Scientist: A phenylalanine follows a run of prolines in a loop of our target, inducible T-cell costimulator. How does the nanobody meet it?

Target: TGEIQGSANYEMFIFHNGGVQILCKYPDIVQQFKMQLLKGGQILCDLTKTKGSGNTVSIKSLKFCHSQLSNNSVSFFLYNLDHSHANYYFCNLSIFDPPPFKVTLTGGYLHIYESQLAAQGTENLYFQ

Starting nanobody: EVQLVESGGGLVQAGGSLRLSCVASGIEPTSRFTAWYRQPPGNERDWVATIGEIENPSADSVKGRFTVSRDNAKNTLYLQMNSLEPEDTATYYCWDRKLKIWGQGTLVTVSS

Co-folded model of the target and the binder:
């Protein structure tokens, strides 16, 4: 209860035991892009997807952060939650392909409640 | 009525180099030249490189060979193309994300 906070349309923040998943979506047609996670205006993480030789996908992360590329989304994971994690977070999507170059910014405020902090000491298998 | 004008294209042998320029015309003081694209004959427009905040991302096919840069004093975006291959033959376009306009294109032909 209260472990998941999201926007009116789709939840950007998915709470799990031990942390929070920040979900940054991108449209199906996007082939090459960079996704940056911003916290309070600063780049916290990024992930770049480009096409390699043949049909190989090259994935590059600029910062050491826990991220996962899925179909239509990039997830960034925060662990060991504390009050400092409460902030505005933005998904800054730079689309290189298909043309033209385009940038979209989506975001929301991550609320950290005491129940979420109290639950952190227990590991849960499905946060894997 | 701002226009983007690419220049520097031409015929070059494989292994050669060219430097493309993209300049905003008209009254707009600073163009936000953000990306180069190319359209090979009979194909769709492909991404080449983008001016970024920290680094300038580029397509894997040109990485290490092409370098994008900007000269703020001249309000000009450049694409330095080295070690050109016949597969680089295309019309090269600059795209300004802020103005939402393409340039007219400059043709690069790389002969084997």
């Amino acid at each position: 209860t209260g472990e998941i906070q999201g926007s009116a349309n789709y939840e950007m923040f998915i709470f799990h035991n031990g942390g929070v998943q920040i979900l940054c979506k991108y449209p199906d047609i996007v082939q090459q892009f960079k996704m940056q996670l911003l916290k309070g205006g600063q780049i916290l993480c990024d992930l770049t997807k480009t096409k390699g030789s043949g049909n190989t996908v090259s994935i590059k992360s600029l910062k050491f952060c826990h991220s996962q590329l899925s179909n239509n989304s990039v997830s960034f994971f925060l662990y060991n939650l504390d009050h400092s994690h409460a902030n505005y977070y933005f998904c800054n999507l730079s689309i290189f392909d298909p043309p033209p170059f385009k940038v979209t910014l989506t975001g929301g405020y991550l609320h950290i409640y005491e129940s979420q902090l109290a639950a952190q000491g227990t590991e849960n298998l499905y946060f894997q | 009525e701002v226009q983007l004008v690419e220049s520097g294209g031409g015929l070059v042998q494989a292994g050669g180099s060219l430097r493309l320029s993209c300049v905003a015309s008209g009254i707009e003081p600073t163009s936000r030249f953000t990306a180069w694209y190319r359209q090979p004959p009979g194909n769709e427009r492909d991404w080449v490189a983008t001016i970024g905040e920290i680094e300038n991302p580029s397509a894997d096919s040109v990485k290490g060979r092409f370098t994008v840069s900007r000269d703020n004093a001249k309000n000009t975006l450049y694409l330095q193309m080295n070690s050109l291959e016949p597969e680089d033959t295309a019309t090269y376009y600059c795209w300004d994300r802020k103005l939402k306009i393409w340039g007219q294109g400059t043709l690069v032909t790389v002969s084997s």

Colleague: All structures and outcomes here are computed predictions, so real binding may differ. That residue, target F101, lies against binder A35, Y37, T50, W95 and R97, while target F96 meets binder W47, T50 and P57. Each variant edits the reference, the best binder so far, and is compared with it.

Scientist: Is I54F with E55R favourable for binding?

Colleague: Strongly unfavourable, by prediction. Binder I54 rested against target I43, while binder E55 had no steady partner. The variant has no reliable placement, so there are no new contacts to explain the loss.

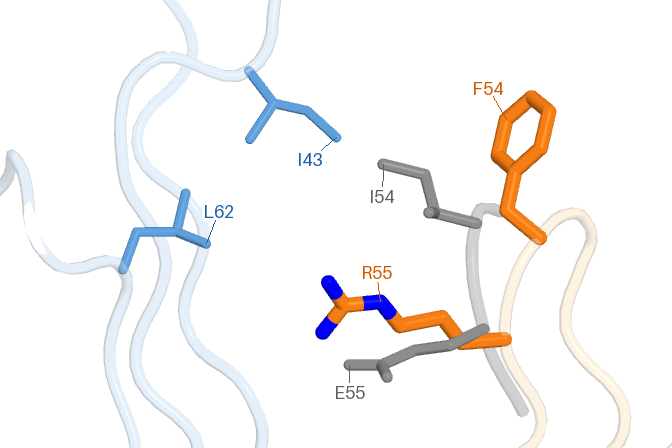
E55R and I54F near target I43 and L62, with old side chains gray, new ones orange and target residues blue. These views use one predicted model apiece and draw its polar contacts as dashes; the discussion ignores those that don't recur across predictions.

Scientist: How do A35Y, W95L and R97I alter the interaction?

Colleague: The modelled interaction is greatly diminished, with no dependable pose. All three original residues touched target F101, so its pocket is probably disrupted. Leucine also lacks tryptophan's hydrogen-bonding ring nitrogen.

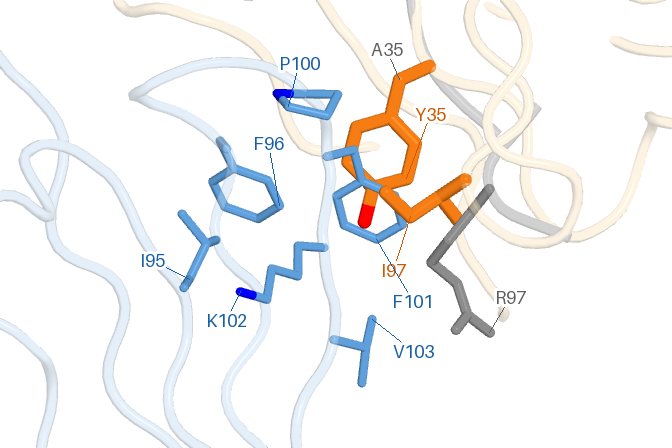
R97I and A35Y overlaid on the reference pose, near target F96, F101 and V103.

Scientist: What do T50K and E55V do to affinity?

Colleague: Predicted affinity falls sharply, and the binding position becomes uncertain. Binder T50 lay against target F96 and F101, plausibly a poor place for a long, charged lysine.

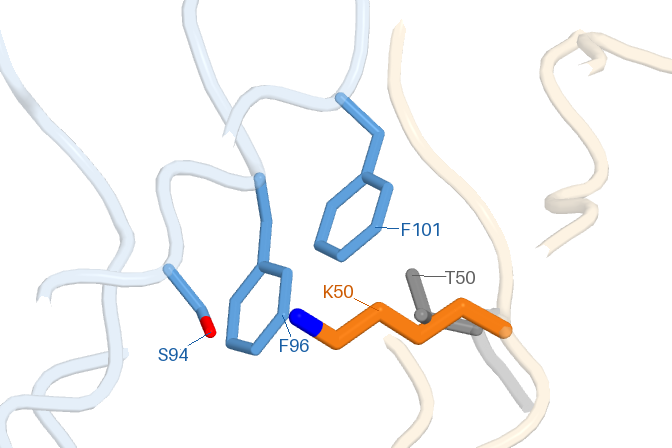
T50K overlaid on the reference pose, near target F96 and F101.

Scientist: Could T50Y, I54L and P57R boost binding?

Colleague: No, they likely reduce it greatly, and no clear arrangement emerges. Binder T50 and P57 both touched target F96, which the larger replacements may crowd.

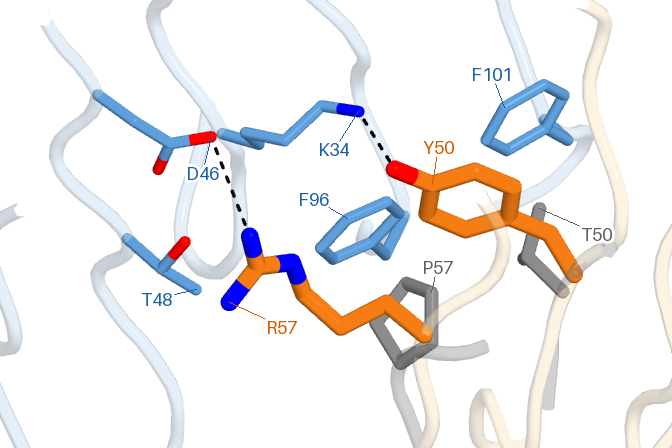
T50Y and P57R near target K34, F96 and F101.

Scientist: Do T34V, T50W and E55L cost us anything?

Colleague: Yes, much of the predicted binding, along with a trustworthy pose. Of these, only binder T50 had steady contacts, and tryptophan may not fit its space beside the target's phenylalanines.

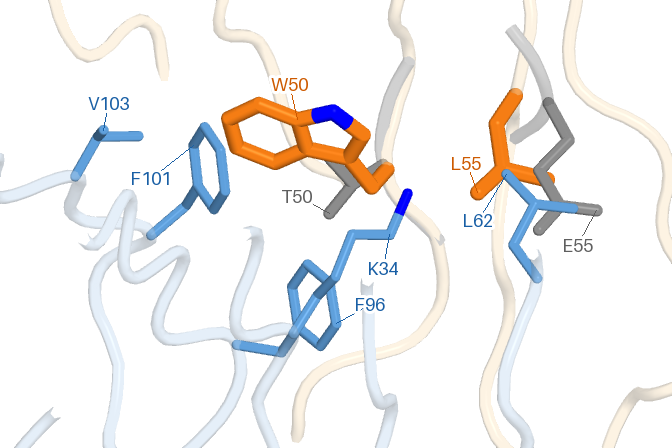
T50W and E55L overlaid on the reference pose, near target K34, F96 and F101.

Scientist: Do P57W, S58H and W95Q raise, lower or preserve binding?

Colleague: They lower predicted binding steeply, leaving the complex unresolved. Binder W95 covered target P100 and F101 and hydrogen-bonded to the latter's backbone. Losing that ring may matter, as may added bulk beside target F96.

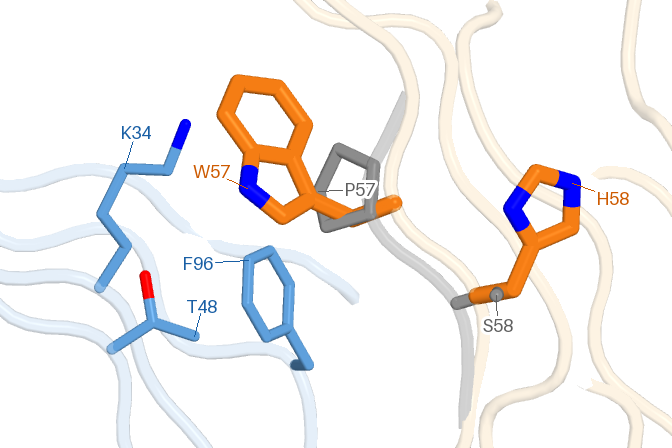
P57W and S58H overlaid on the reference pose, near target K34, T48 and F96.

Scientist: Are E53D, S58G and R97K favourable or unfavourable?

Colleague: Neither; they look neutral in the prediction, so the reference stays. Lysine keeps arginine's charge and its contacts with target F101 and V103. Contact with target K102 goes, as does binder A35's with target F101, apparently at little net cost.

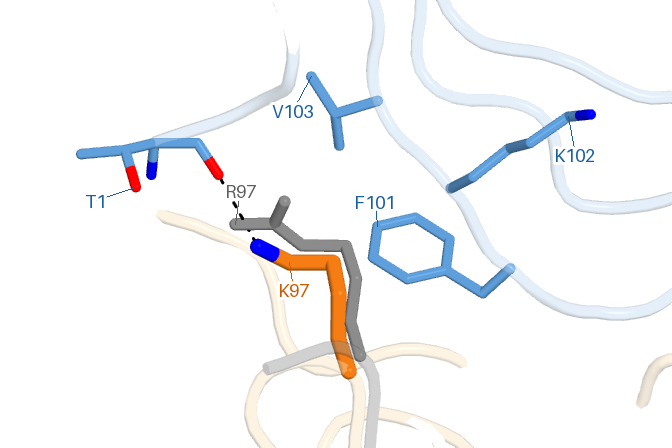
R97K near target F101, K102 and V103.

Scientist: How do T50I, E53H and R97Y change the interaction?

Colleague: It is predicted to be much weaker, with no settled geometry. Binder T50 and R97 both bordered target F101, and the replacements may fit it poorly despite their hydrophobic surfaces.

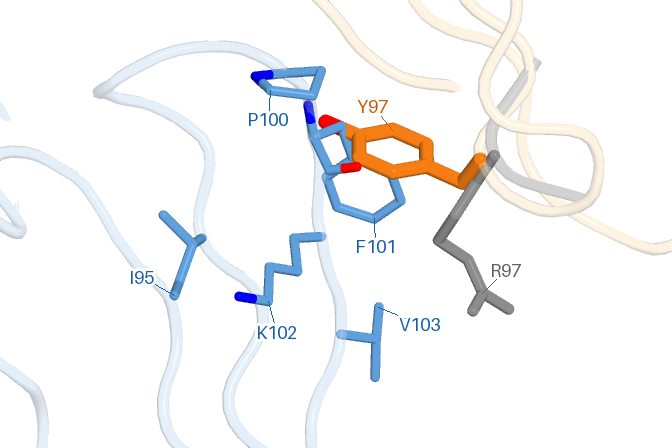
R97Y overlaid on the reference pose, near target F101, K102 and V103.

Scientist: What happens to affinity with T34K and E53M?

Colleague: Expected affinity drops. Neither position holds a steady target contact before or after, so the contacts don't explain it.

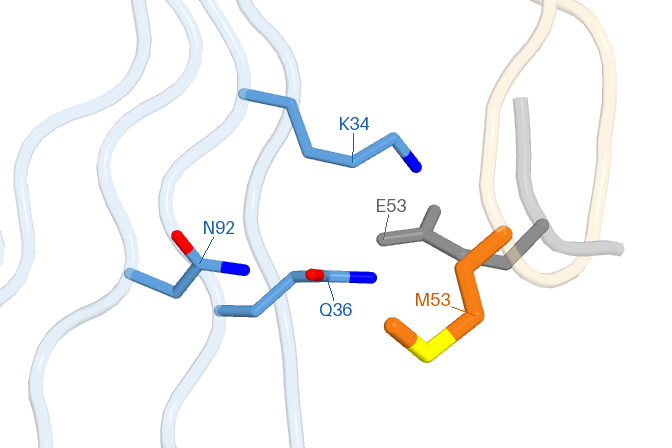
E53M near target K34, Q36 and N92.

Scientist: Could E55S, A59S and R97S strengthen binding?

Colleague: No, they likely weaken it. Binder R97 lay along target F101, K102 and V103, whereas serine only grazes F101. The other serines brush target K34 and Q32, and binder W47 gains contact with target T50, apparently too little to compensate.

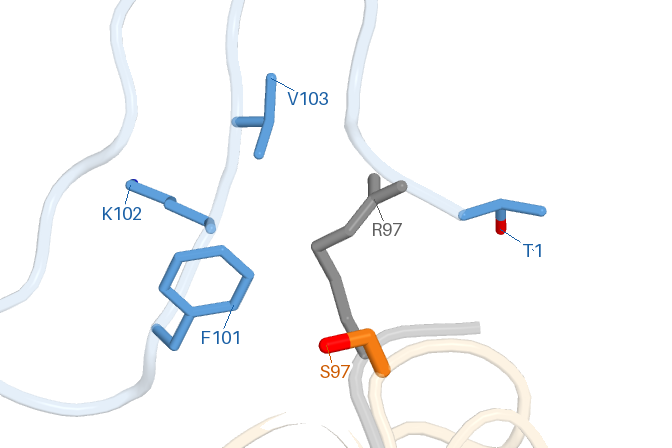
R97S near target F101, K102 and V103.

Scientist: Is there a cost to I54V, W95F and R97W?

Colleague: Yes, a large predicted loss, with no credible docking. Phenylalanine stays aromatic but cannot reproduce binder W95's hydrogen bond to the target F101 backbone, which may be part of the reason.

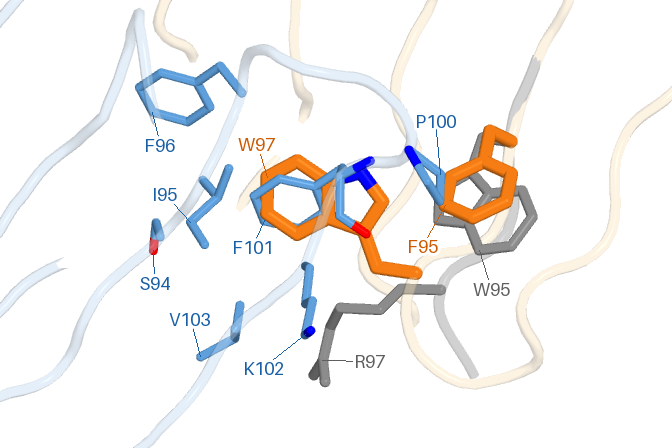
R97W and W95F overlaid on the reference pose, near target P100, F101 and V103.

Scientist: Do F33Y, P57F and R97T raise, lower or preserve binding?

Colleague: They raise predicted binding, and this becomes the reference. Binder Y33 packs against target F101 and V103, where F33 had no steady contact, perhaps covering for the shorter T97, which only skims F101. Binder F57 keeps target F96 and adds target K34.

The pose also shifts. Binder E55 gains a hydrogen bond to target Q36, binder T50 leaves target F96, and binder D60 loses target K51 and S58. No single edit can take the credit.

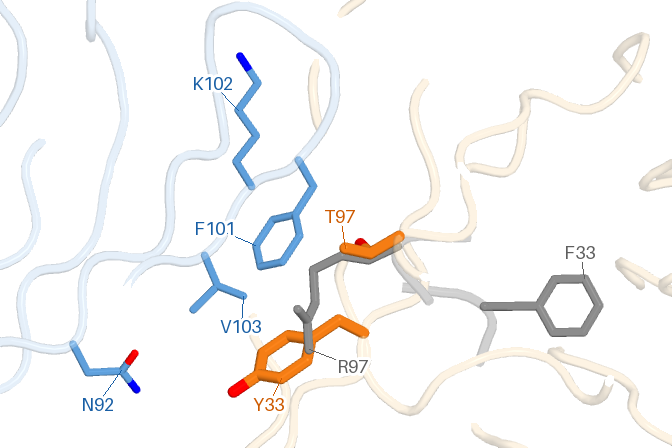
R97T and F33Y near target F101, K102 and V103.

Scientist: Is T50F with W95F favourable?

Colleague: Highly unfavourable in the prediction, with no convincing placement. Both positions touched target F101, so crowding at binder position 50 and a missing hydrogen bond at 95 are both plausible causes.

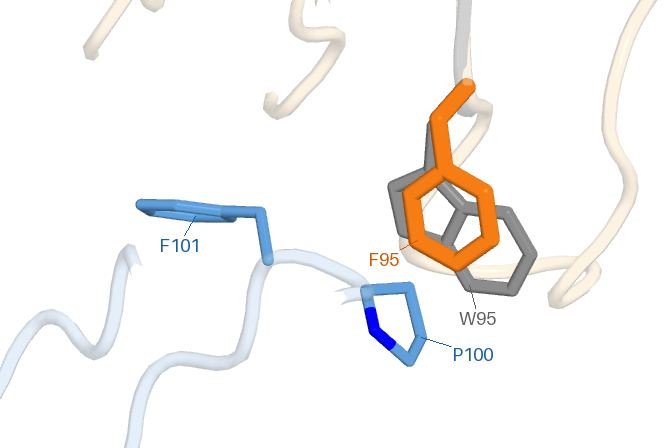
W95F overlaid on the reference pose, near target P100 and F101.

Scientist: How do Y33F and I54M alter the interaction?

Colleague: The computed interaction is diminished. Methionine keeps the contact with target I43, but binder position 33 loses target V103, and binder Y37 stops packing against target F101. The tyrosine hydroxyl may help seat these rings.

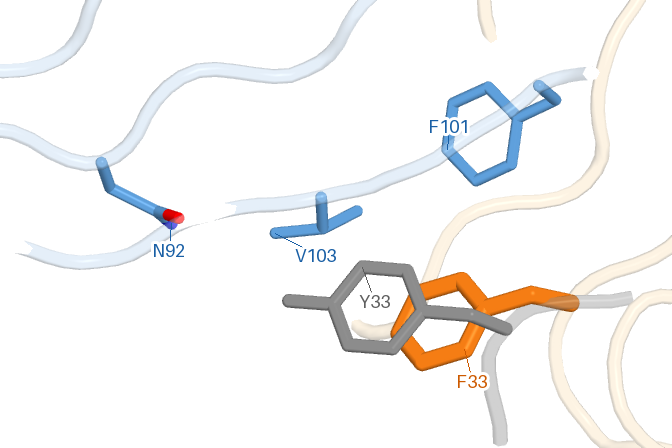
Y33F near target N92, F101 and V103.

Scientist: What do Y33F, I54L and E55M do to affinity?

Colleague: They greatly reduce predicted affinity. Leucine still meets target I43, but binder position 33 again loses target V103. Binder E55, although near the like-charged target D46, made a salt bridge to target K34 and a hydrogen bond to target Q36. Uncharged methionine merely brushes that lysine, which may deepen the loss.

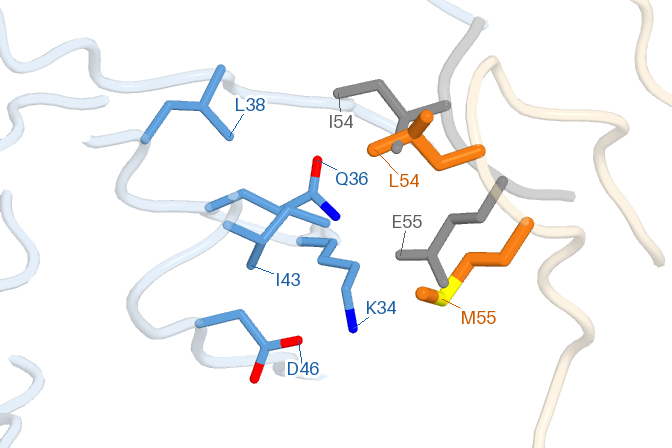
E55M and I54L near target K34, Q36, I43 and D46.

Scientist: Could W95L and T97H boost binding?

Colleague: No, binding likely falls a long way, and the pose is unreliable. Binder T97 hardly touched the target, so I suspect the removal of tryptophan from target P100 and F101.

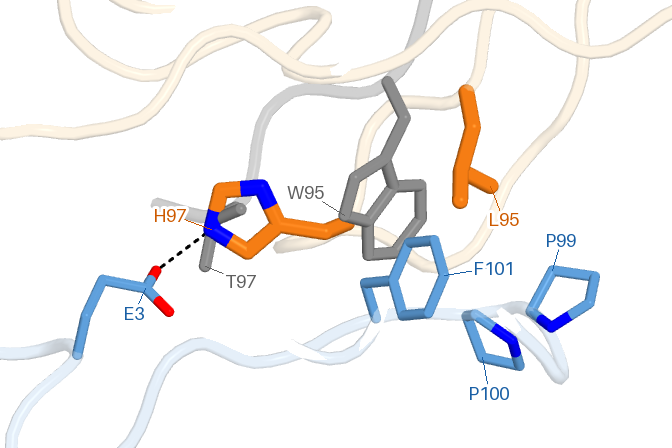
T97H and W95L near target P99, P100 and F101.

Scientist: Do F57Y, L99Y and K100E cost us anything?

Colleague: No, predicted binding holds about level, and the reference stays. Binder Y57 meets target K34 and F96 as phenylalanine did, and the other edited positions make no steady contact. Binder I54 loses target I43, and binder E55 its hydrogen bond to target Q36.

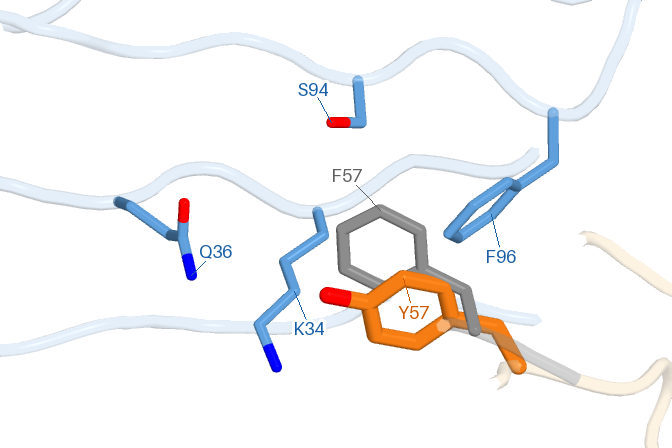
F57Y near target K34, Q36 and F96.

Scientist: Does T34M with F57Y raise, lower or preserve binding?

Colleague: It raises modelled binding and becomes the reference. Binder Y57 keeps the same partners, binder position 34 still has none, and binder I54 loses target I43. The contacts don't account for the gain.

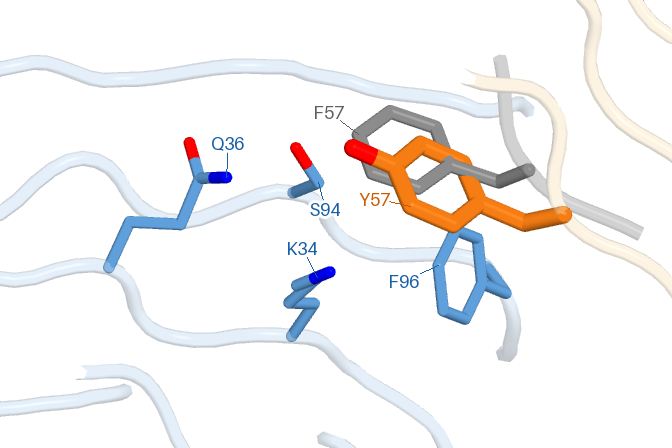
F57Y beside target K34, S94 and F96.

Scientist: Are N56T, S58Y and L99Y favourable or unfavourable?

Colleague: Favourable, by prediction, and they are carried forward. None touches the target steadily before or after. Binder D60 gains packing against target G52 while binder T97 loses target F101, so the effect may be indirect.

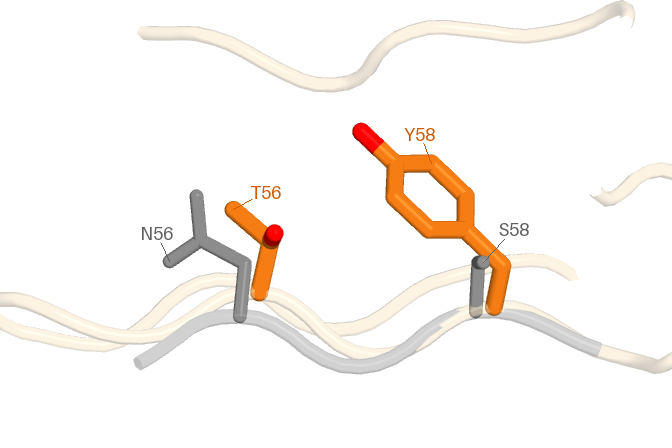
N56T and S58Y, with no target residue close enough to draw.

Scientist: Which design is best overall?

Colleague: That latest reference, predicted to bind far better than the start, with a confidently modelled interface. It carries F33Y, T34M, N56T, P57Y, S58Y, R97T and L99Y.

Final nanobody: EVQLVESGGGLVQAGGSLRLSCVASGIEPTSRYMAWYRQPPGNERDWVATIGEIETYYADSVKGRFTVSRDNAKNTLYLQMNSLEPEDTATYYCWDTKYKIWGQGTLVTVSS

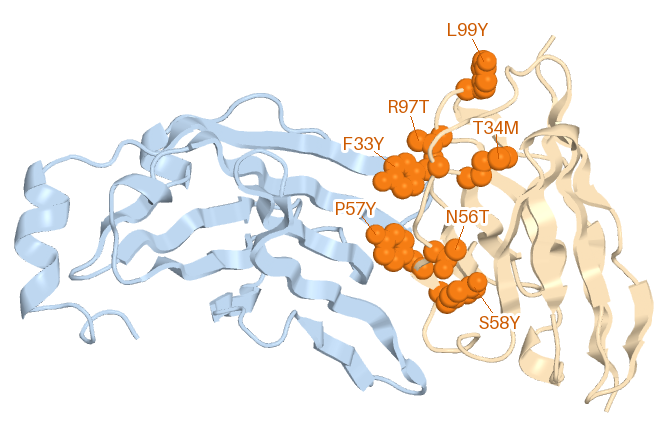
The final complex, with the target pale blue, the binder pale orange and side chains that differ from the start as orange spheres.

Scientist: So what does this target want from a binder?

Colleague: The predictions favour aromatic side chains around target P99, P100 and F101. Binder Y37 and W95 pack there and hydrogen-bond to the target backbone, binder W102 covers the prolines, and binder Y33 spans target F101 and V103. Binder W47 and Y57 provide rings for target F96, while binder D60 hydrogen-bonds to target T50.

They also favour a small threonine at binder position 50, and possibly glutamate at 55, though that is not among the final design's steady contacts. Binder position 97 can apparently be short when Y33 is present. The predictions argue against enlarging binder T50, replacing W95 or returning Y33 to phenylalanine: every variant doing so fared worse, though always alongside other edits.